Interviewer: A lone tryptophan sits on a helix of the target, a plasmid stabilization system protein from Nitrosomonadales, and a nanobody is modelled against it.

The target is: MPVRFASSAEADLLDLWLVIAEDNLTAADTVLDSIYGTAMLIGTQPEMGRARPELAEGLRSFPTKTPYNIFYLPDSDGVIVIRVLRHARDIDAEFF

The starting nanobody is: QVQLVESGGGLVQAGGSLRLSCAASGSITSLSVGGWYRQAPGKERELVAAITSRGRTAYADSVKGRFTISRDNAKNTVYLQMNSLKPEDTAVYYCNFKEFFFGRFGPGSEDYWGKGTPVTVSS

Structure prediction before any mutation:
């Protein structure tokens, strides 16, 4: 199943990498790789995430084993990752 | 393939300043990280400063307040202004660009590195 990344998600990933890299380059790479692996897993089972209709129609979220959650939508023949946000962040529909 | 050309290194007295430049010869994607790393003899290469194509910066604690990274996306060039230099800043400085797309850095994790520009800070 194809997994695509919206420009908003790519910006999130780049920003989180840089924040972590300021303290620990190896940790930054590890977090990014873990999130990428989870995104690929979502591509194999697109309905495994929790439905989040209160945020946007069709939106699902899935926690990674890092402090970050993946937010994604169905796409024509796969999924598109919309945002990657810290799980403790207060989130509303304007993020989507 | 992208080639990186560093310039601006040299010998400087403690307390002095240098400005490093790193120009990329090829196209760089709209999302990227340009950075400066340094390696002193017998030590591992360490991050000095990094700047994203969107302008977000990061600095090693040892250089905060003394060094400023900037970039000119139109010229594919990153700059490192190094002020209040100390003998401990003596190293070979390498510039690096990491292209970001498809949820990660580079297809197959490719990085581009310069040849390095030596900086010597005398006491």
């Amino acid at each position: 199943m194809p997994v695509r990344f919206a420009s908003s998600a790519e910006a999130d990933l780049l920003d989180l990498w840089l924040v972590i890299a300021e303290d620990n380059l190896t940790a930054a790479d590890t977090v990014l790789d873990s999130i990428y692996g989870t995104a690929m897993l979502i591509g194999t089972q697109p309905e495994m995430g929790r439905a989040r209709p209160e945020l946007a129609e069709g939106l699902r979220s899935f926690p990674t084993k890092t402090p970050y959650n993946i937010f994604y939508l169905p796409d024509s023949d796969g999924v598109i990752v919309i945002r990657v946000l810290r799980h403790a962040r207060d989130i509303d529909a304007e993020f989507f | 393939q992208v080639q990186l050309v560093e310039s601006g290194g040299g010998l400087v007295q403690a307390g002095g300043s240098l400005r490093l430049s790193c120009a990329a010869s090829g196209s760089i994607t709209s999302l990227s990280v340009g950075g400066w790393y340094r390696q002193a003899p017998g030590k591992e290469r360490e991050l000095v400063a990094a700047i994203t194509s969107r302008g977000r910066t990061a600095y090693a604690d040892s250089v905060k307040g003394r060094f400023t990274i900037s970039r000119d996306n139109a010229k594919n060039t990153v700059y490192l202004q190094m002020n209040s230099l100390k003998p401990e800043d003596t190293a070979v400085y390498y510039c690096n660009f990491k292209e970001f797309f498809f949820g990660r850095f580079g297809p197959g994790s490719e990085d581009y590195w310069g040849k390095g520009t030596p900086v010597t800070v005398s006491s």

What surrounds that tryptophan?

Designer: The target's Trp17 lies near Leu14, Leu18 and Leu32, on helices edged with acidic residues. All structures and binding changes here are computed by a model, not measured. Numbering is sequential along each chain, with no antibody scheme. Mutations are in the nanobody, and the residues they contact are the target's. Each trial is compared with the baseline, the best design so far.

Interviewer: Take Leu31Gln in CDR1 with Phe102Pro in CDR3. Leu31 rests against Glu10, and Phe102's backbone hydrogen-bonds to it.

Designer: Predicted affinity decreases. Gln31 adds Leu14 and Pro102 meets Phe5, but the backbone bonds from binder positions 102 and 103 to Glu10 disappear. Proline has no amide hydrogen to donate, which may contribute.

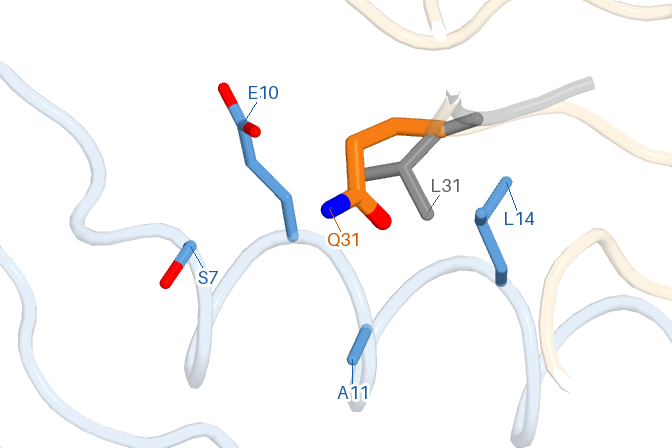
Leu31Gln near Glu10 and Leu14, with the old side chain gray, the new orange and target residues blue. Dashes in these pictures mark polar contacts in a single prediction; a bond that most other predictions lack is treated as absent in the text.

Interviewer: What about Val33Ile, Gly106Thr and Pro107Leu? Val33 in CDR1 contacts Leu14 and Trp17; the two CDR3 residues have no stable partner.

Designer: Predicted affinity increases, and all three enter the baseline. Ile33 also reaches Leu18, Thr106 makes a backbone hydrogen bond to Tyr36, and Leu107 lies against Leu32 and Tyr36. Burying more hydrophobic surface probably helps, though the credit cannot be divided.

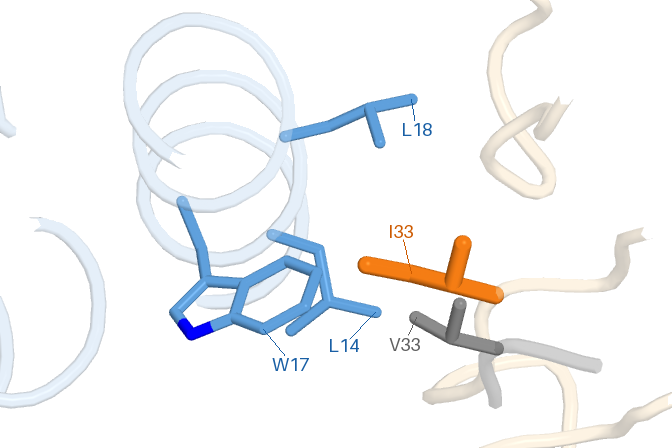
Val33Ile beside Leu14, Trp17 and Leu18.

Interviewer: And Arg56Lys with Arg104Pro? Arg56 in CDR2 contacts Asp15 and Val19, while Arg104 in CDR3 grazes Tyr36 and Met40.

Designer: The pair increases predicted affinity and is carried forward. Lys56 keeps the same partners and Pro104 only brushes the target. However, the binder's Phe102 gains Leu32, Leu107 gains Asp33, and Phe105 forms a backbone bond to Tyr36. Proline may steady the loop in a useful shape.

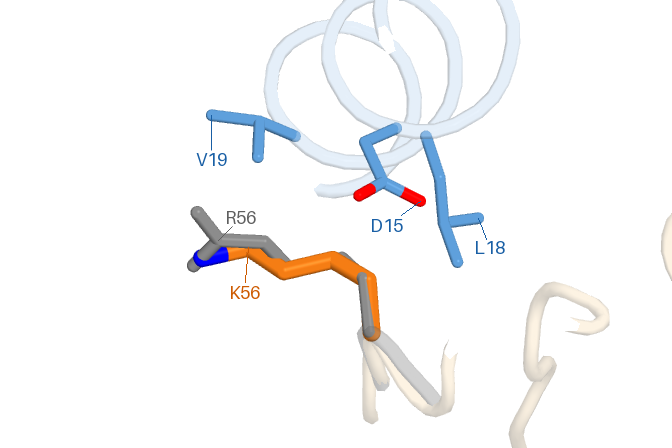
Arg56Lys with Asp15, Leu18 and Val19.

Interviewer: How do Leu31Tyr and Ser32Phe fare in CDR1? Leu31 sits on Glu10, and Ser32 skims Leu14.

Designer: They decrease predicted affinity. Tyr31 trades Glu10 for Ser7, Phe32 still hardly meets Leu14, and the binder's Phe102 loses Leu32. The rings seem to add bulk without useful packing.

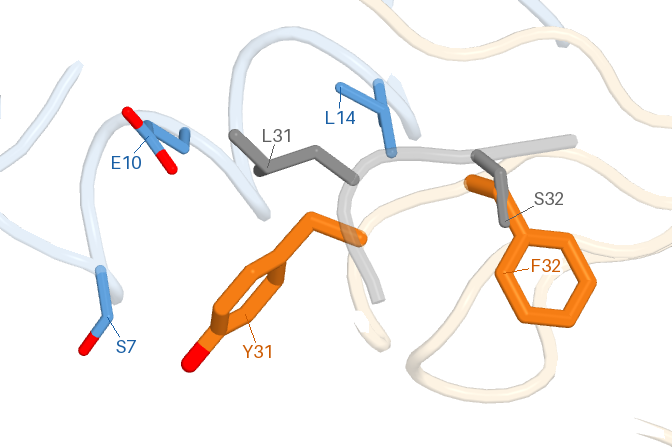
Leu31Tyr and Ser32Phe near Ser7, Glu10 and Leu14.

Interviewer: Consider Thr52Val and Phe100Gly. Thr52 in CDR2 contacts Leu14 and Leu18 and hydrogen-bonds to Asp15; Phe100 in CDR3 covers Leu14, Trp17 and Leu32.

Designer: Predicted affinity decreases sharply, and the nanobody shifts position. Valine keeps the leucines but lacks a hydroxyl for Asp15, while Gly100 has no lasting contact. Either the missing bond or the uncovered hydrophobic patch could be responsible.

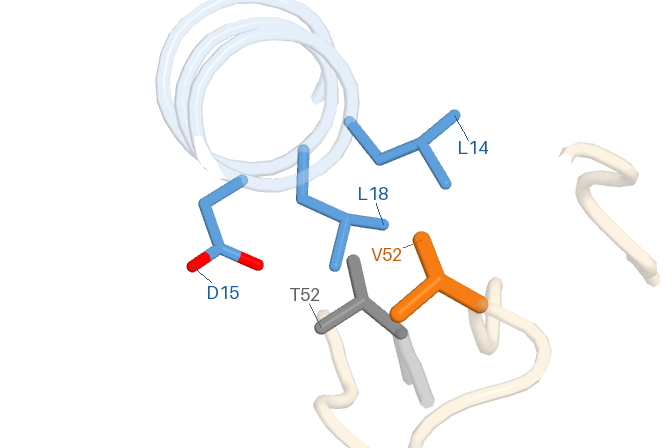
Thr52Val beside Leu14, Asp15 and Leu18.

Interviewer: What of Tyr59Arg and Phe102Arg? Tyr59 in CDR2 has a backbone bond to Glu22, and Phe102 now nestles among Phe5, Glu10, Leu13, Leu14 and Leu32.

Designer: A large decrease in predicted affinity follows, with a shifted pose. Arg59 only grazes Glu22, and Arg102 finds no stable partner. A charged group probably suits that mostly hydrophobic hollow poorly, even on an acidic target.

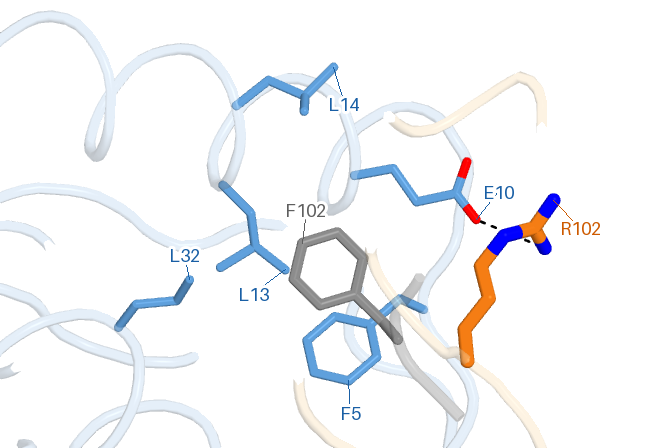
Phe102Arg with Phe5, Glu10, Leu13, Leu14 and Leu32.

Interviewer: Suppose Ile33Met comes with Thr57Ala. Ile33 spans Leu14, Trp17 and Leu18; Thr57 in CDR2 brushes Leu18.

Designer: Predicted affinity decreases greatly. Ala57 remains marginal, Met33 lets go of Leu14, and the binder's Phe102 and Leu107 lose Leu32 and Asp33 respectively. An unbranched chain may fill this spot less snugly.

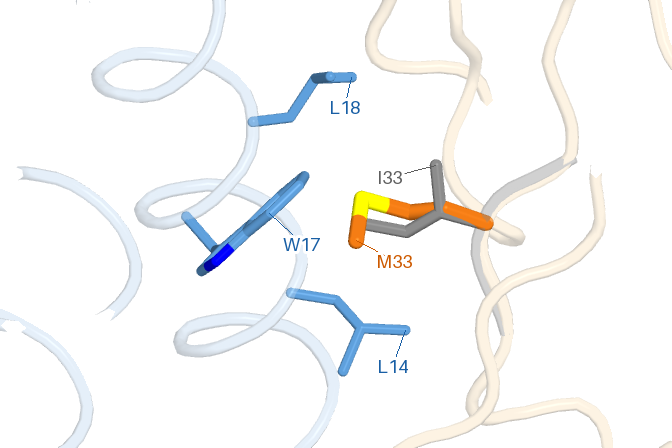
Ile33Met against Leu14, Trp17 and Leu18.

Interviewer: And Leu31Tyr with Thr57Trp, replacing a contact with Glu10 and a faint one with Leu18?

Designer: That decreases predicted affinity substantially. Tyr31 hydrogen-bonds to Glu10, but Trp57 still only skims Leu18. The binder's Ile33 and Ala50 lose Leu18, and Thr52 loses its Asp15 bond, suggesting that the added bulk unsettles central packing.

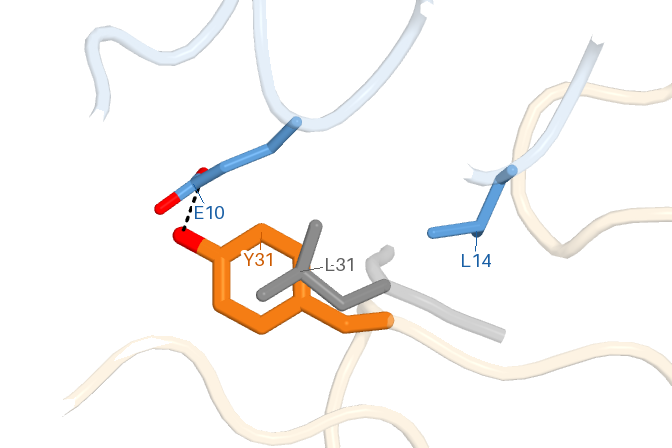
Leu31Tyr near Glu10 and Leu14.

Interviewer: In CDR3, what do Lys98Leu and Pro104Met do? Lys98 lies on Trp17, and Pro104 lightly touches Val3, Tyr36 and Met40.

Designer: Predicted affinity decreases steeply. Leu98 retains Trp17 and Met104 grazes Tyr36, while the binder's Thr52 parts from Asp15. Losing a positive charge near acidic residues, or proline's stiffness, could explain it.

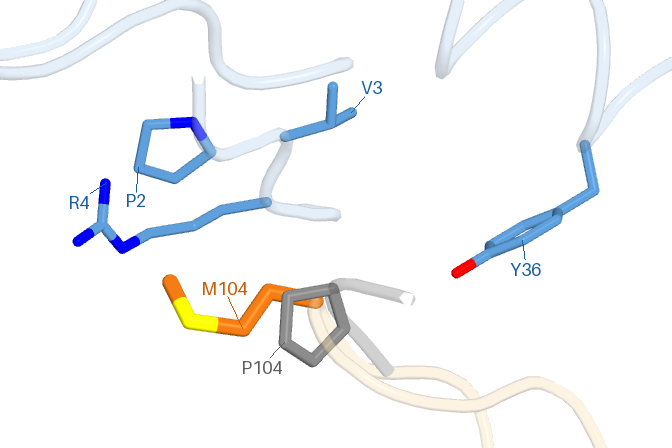
Pro104Met near Pro2, Val3, Arg4 and Tyr36.

Interviewer: Take Leu31Met with Ile33Met. Leu31 contacts Glu10, and Ile33 contacts Leu14, Trp17 and Leu18.

Designer: Here predicted affinity decreases. Met31 adds Ala11, but Met33 again misses Leu14, and the binder's Phe102 again loses Leu32. The repetition supports a preference for branching at position 33, without isolating it.

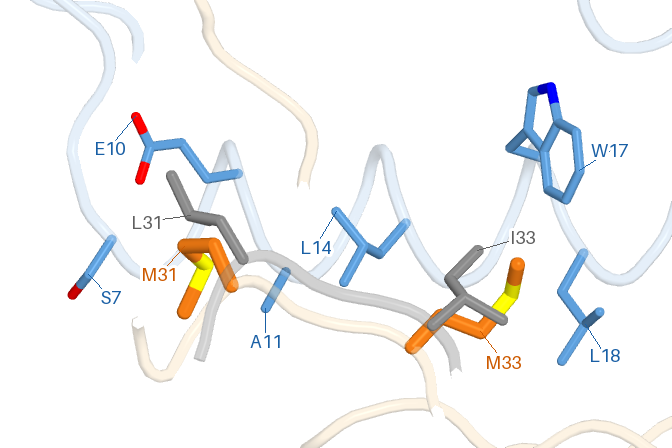
Leu31Met and Ile33Met with Glu10, Ala11, Leu14, Trp17 and Leu18.

Interviewer: How about Leu31Pro and Leu107Ile? Leu31 meets Glu10, while Leu107 rests on Leu32, Asp33 and Tyr36.

Designer: The result is a decrease in predicted affinity. Pro31 adds Leu14. Ile107 keeps Tyr36 but exchanges Leu32 and Asp33 for Phe5 and Met40, so branching nearer the backbone may redirect this part of the loop.

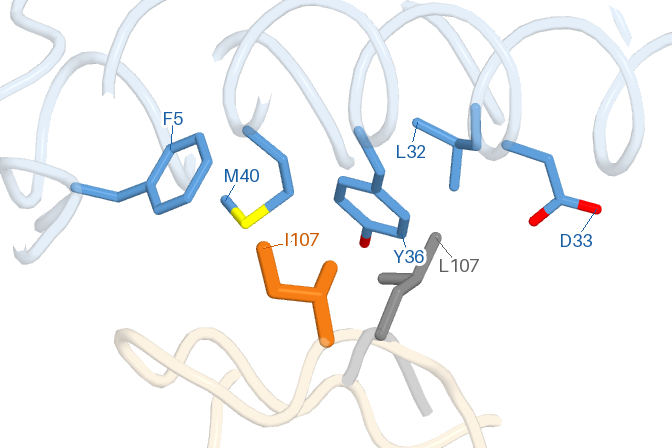
Leu107Ile among Phe5, Leu32, Asp33, Tyr36 and Met40.

Interviewer: What happens with Ser32Lys and Ala58Leu? Ser32 skims Leu14, and Ala58 in CDR2 sits against Leu18 and Glu22.

Designer: Predicted affinity decreases heavily, although Lys32 forms a salt bridge with Glu10 and Leu58 adds Ala21. The binder's Ile33 and Ala50 both lose Leu18. A larger residue at 58 may prop the nanobody away from that helix.

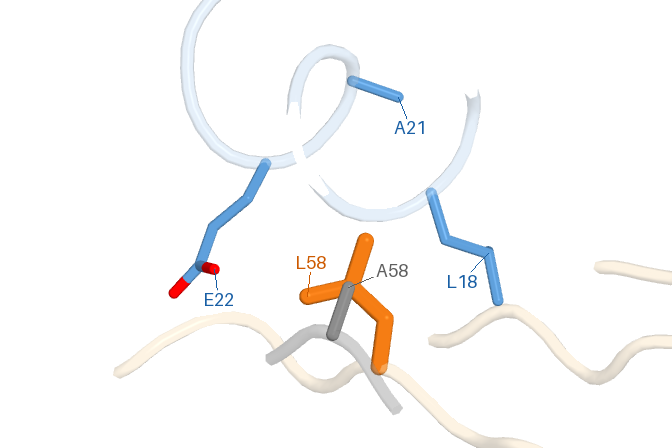
Ala58Leu beside Leu18, Ala21 and Glu22.

Interviewer: And Leu31Val with Lys98Arg, where the old residues contact Glu10 and Trp17 respectively?

Designer: Predicted affinity increases, so both join the baseline. Val31 touches Leu14 as well as Glu10. Arg98 stays on Trp17 and forms a salt bridge with Asp29, and no contacts are lost elsewhere. Arginine's long, flat-tipped side chain plausibly serves ring and acid together, though valine may share the credit.

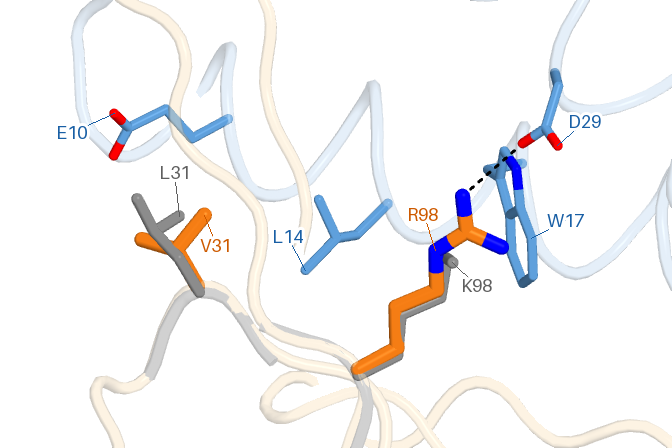
Leu31Val and Lys98Arg with Glu10, Leu14, Trp17 and Asp29.

Interviewer: Consider Gly103Asp and Leu107Gln in CDR3. Gly103 has a backbone bond to Tyr36, and Leu107 covers Leu32, Asp33 and Tyr36.

Designer: They decrease predicted affinity by a wide margin. Asp103 preserves the backbone bond. Gln107 keeps Tyr36 and hydrogen-bonds to Asp33, but abandons Leu32. Reduced hydrophobic cover and an extra negative charge facing an acidic site are both plausible costs.

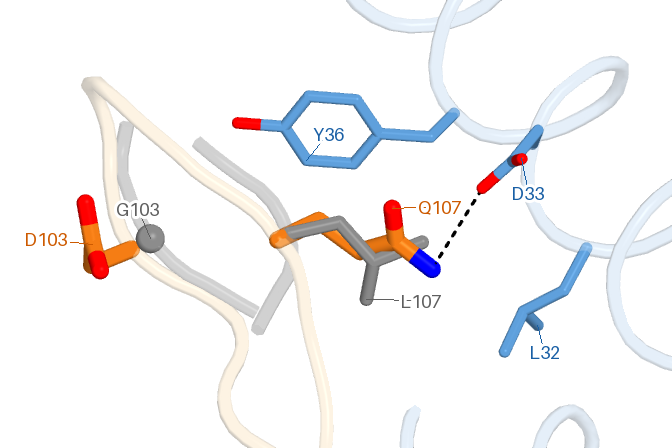
Gly103Asp and Leu107Gln near Leu32, Asp33 and Tyr36.

Interviewer: What about Ala58Tyr and Phe102Leu? Ala58 touches Leu18 and Glu22; Phe102 touches Phe5, Glu10, Leu13, Leu14 and Leu32.

Designer: Predicted affinity decreases markedly. Tyr58 finds no new partners, Leu102 retains only Glu10 and Leu13, and the binder's Thr52 loses Asp15. Leucine seems too small to span the hollow, and tyrosine may crowd CDR2.

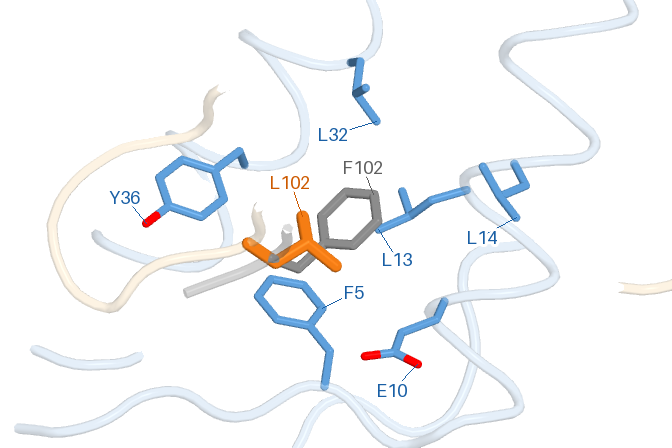
Phe102Leu with Phe5, Glu10, Leu13, Leu14 and Leu32.

Interviewer: Suppose Val31Phe accompanies Ile51Leu. Val31 contacts Glu10 and Leu14, and Ile51 in CDR2 brushes Leu18.

Designer: There is a large decrease in predicted affinity. Neither new residue holds a contact, and the binder's Ile33 and Ala50 come off Leu18. As with tyrosine, a ring at position 31 may be hard to accommodate.

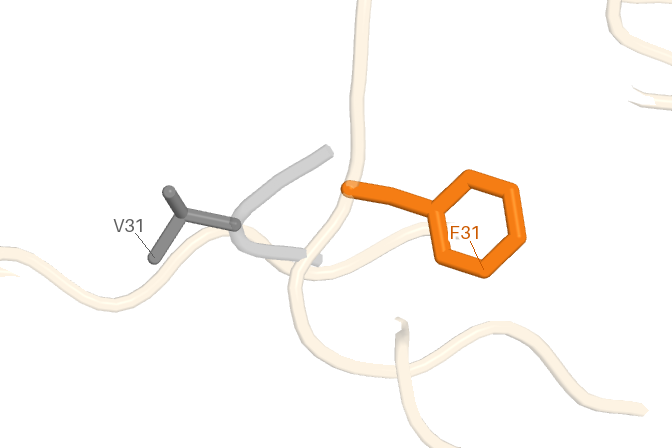
Val31Phe, with the old binder laid onto the new pose and no target residue close enough to draw.

Interviewer: How do Ser53Asp and Leu107Tyr fare? Ser53 in CDR2 has no stable partner, while Leu107 lies on Leu32, Asp33 and Tyr36.

Designer: Predicted affinity is essentially unchanged, and the baseline stays. Asp53 makes no lasting contact either. Tyr107 preserves leucine's partners and hydrogen-bonds to Asp33, but CDR2 loses some packing against Asp15, Leu18 and Val19. Gains and losses may cancel.

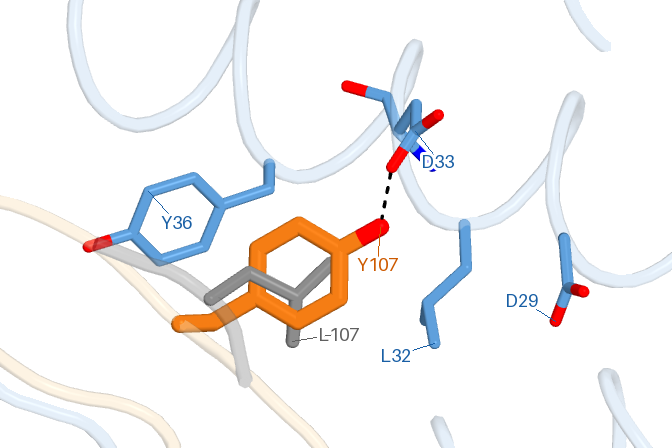
Leu107Tyr near Asp29, Leu32, Asp33 and Tyr36.

Interviewer: And Phe102Tyr with Phe105Lys? Phe102 occupies the hollow of Phe5, Glu10, Leu13, Leu14 and Leu32, and Phe105 in CDR3 has a backbone bond to Tyr36.

Designer: Predicted affinity decreases strongly. Tyr102 loses Leu14 and Leu32, Lys105 has no stable contact, and the binder's Val31 comes away too. The hydroxyl may fit badly among the leucines, or lysine may disturb the loop.

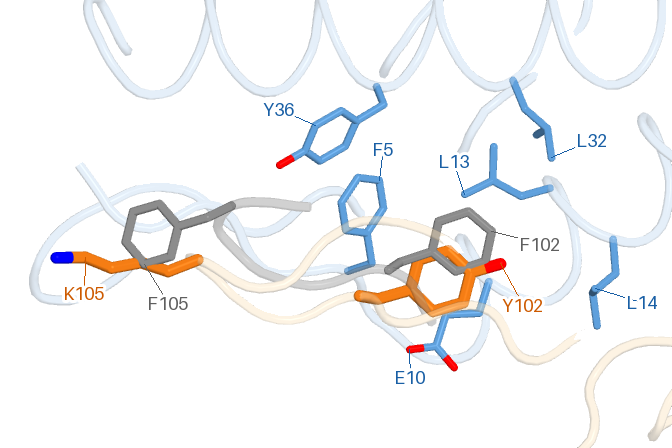
Phe102Tyr and Phe105Lys with Phe5, Leu13, Leu14, Leu32 and Tyr36.

Interviewer: Which design comes out best overall?

Designer: The one carrying Leu31Val, Val33Ile, Arg56Lys, Lys98Arg, Arg104Pro, Gly106Thr and Pro107Leu. Its predicted affinity is far above the start's, and its interface is modelled with confidence.

Its sequence is: QVQLVESGGGLVQAGGSLRLSCAASGSITSVSIGGWYRQAPGKERELVAAITSRGKTAYADSVKGRFTISRDNAKNTVYLQMNSLKPEDTAVYYCNFREFFFGPFTLGSEDYWGKGTPVTVSS

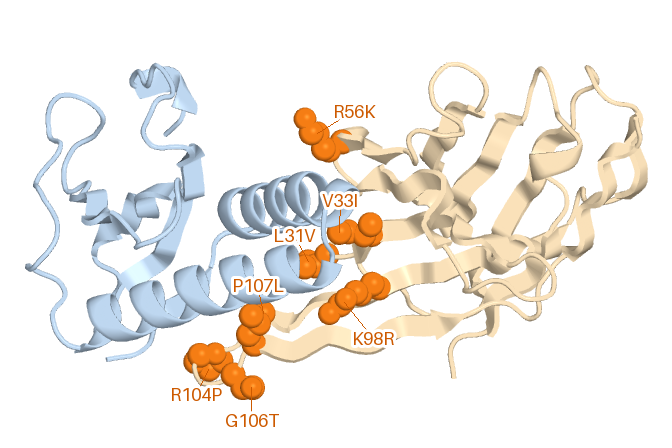
The final complex, target pale blue and binder pale orange, with side chains that differ from the start as orange spheres.

Interviewer: So what does this target want from a binder?

Designer: The predictions favor close hydrophobic cover of the target's Leu14, Trp17, Leu18 and Leu32. On the binder, that means branched Val31 and Ile33, phenylalanines at 100 and 102, and leucine, or possibly tyrosine, at 107. CDR3 does well with Pro104 and with backbone bonds from Gly103, Phe105 and Thr106 to the target's Tyr36.

Around that core, they favor a hydroxyl at 52 for Asp15, Arg54 bridging to Asp12 and Asp15, and Arg98 reaching across Trp17 to Asp29.

Since mutations come in groups, individual effects remain inferences. Still, the predictions disfavor rings at 31, methionine at 33, bulk at 58, replacing either central phenylalanine, and new polar contacts that come at the expense of hydrophobic packing.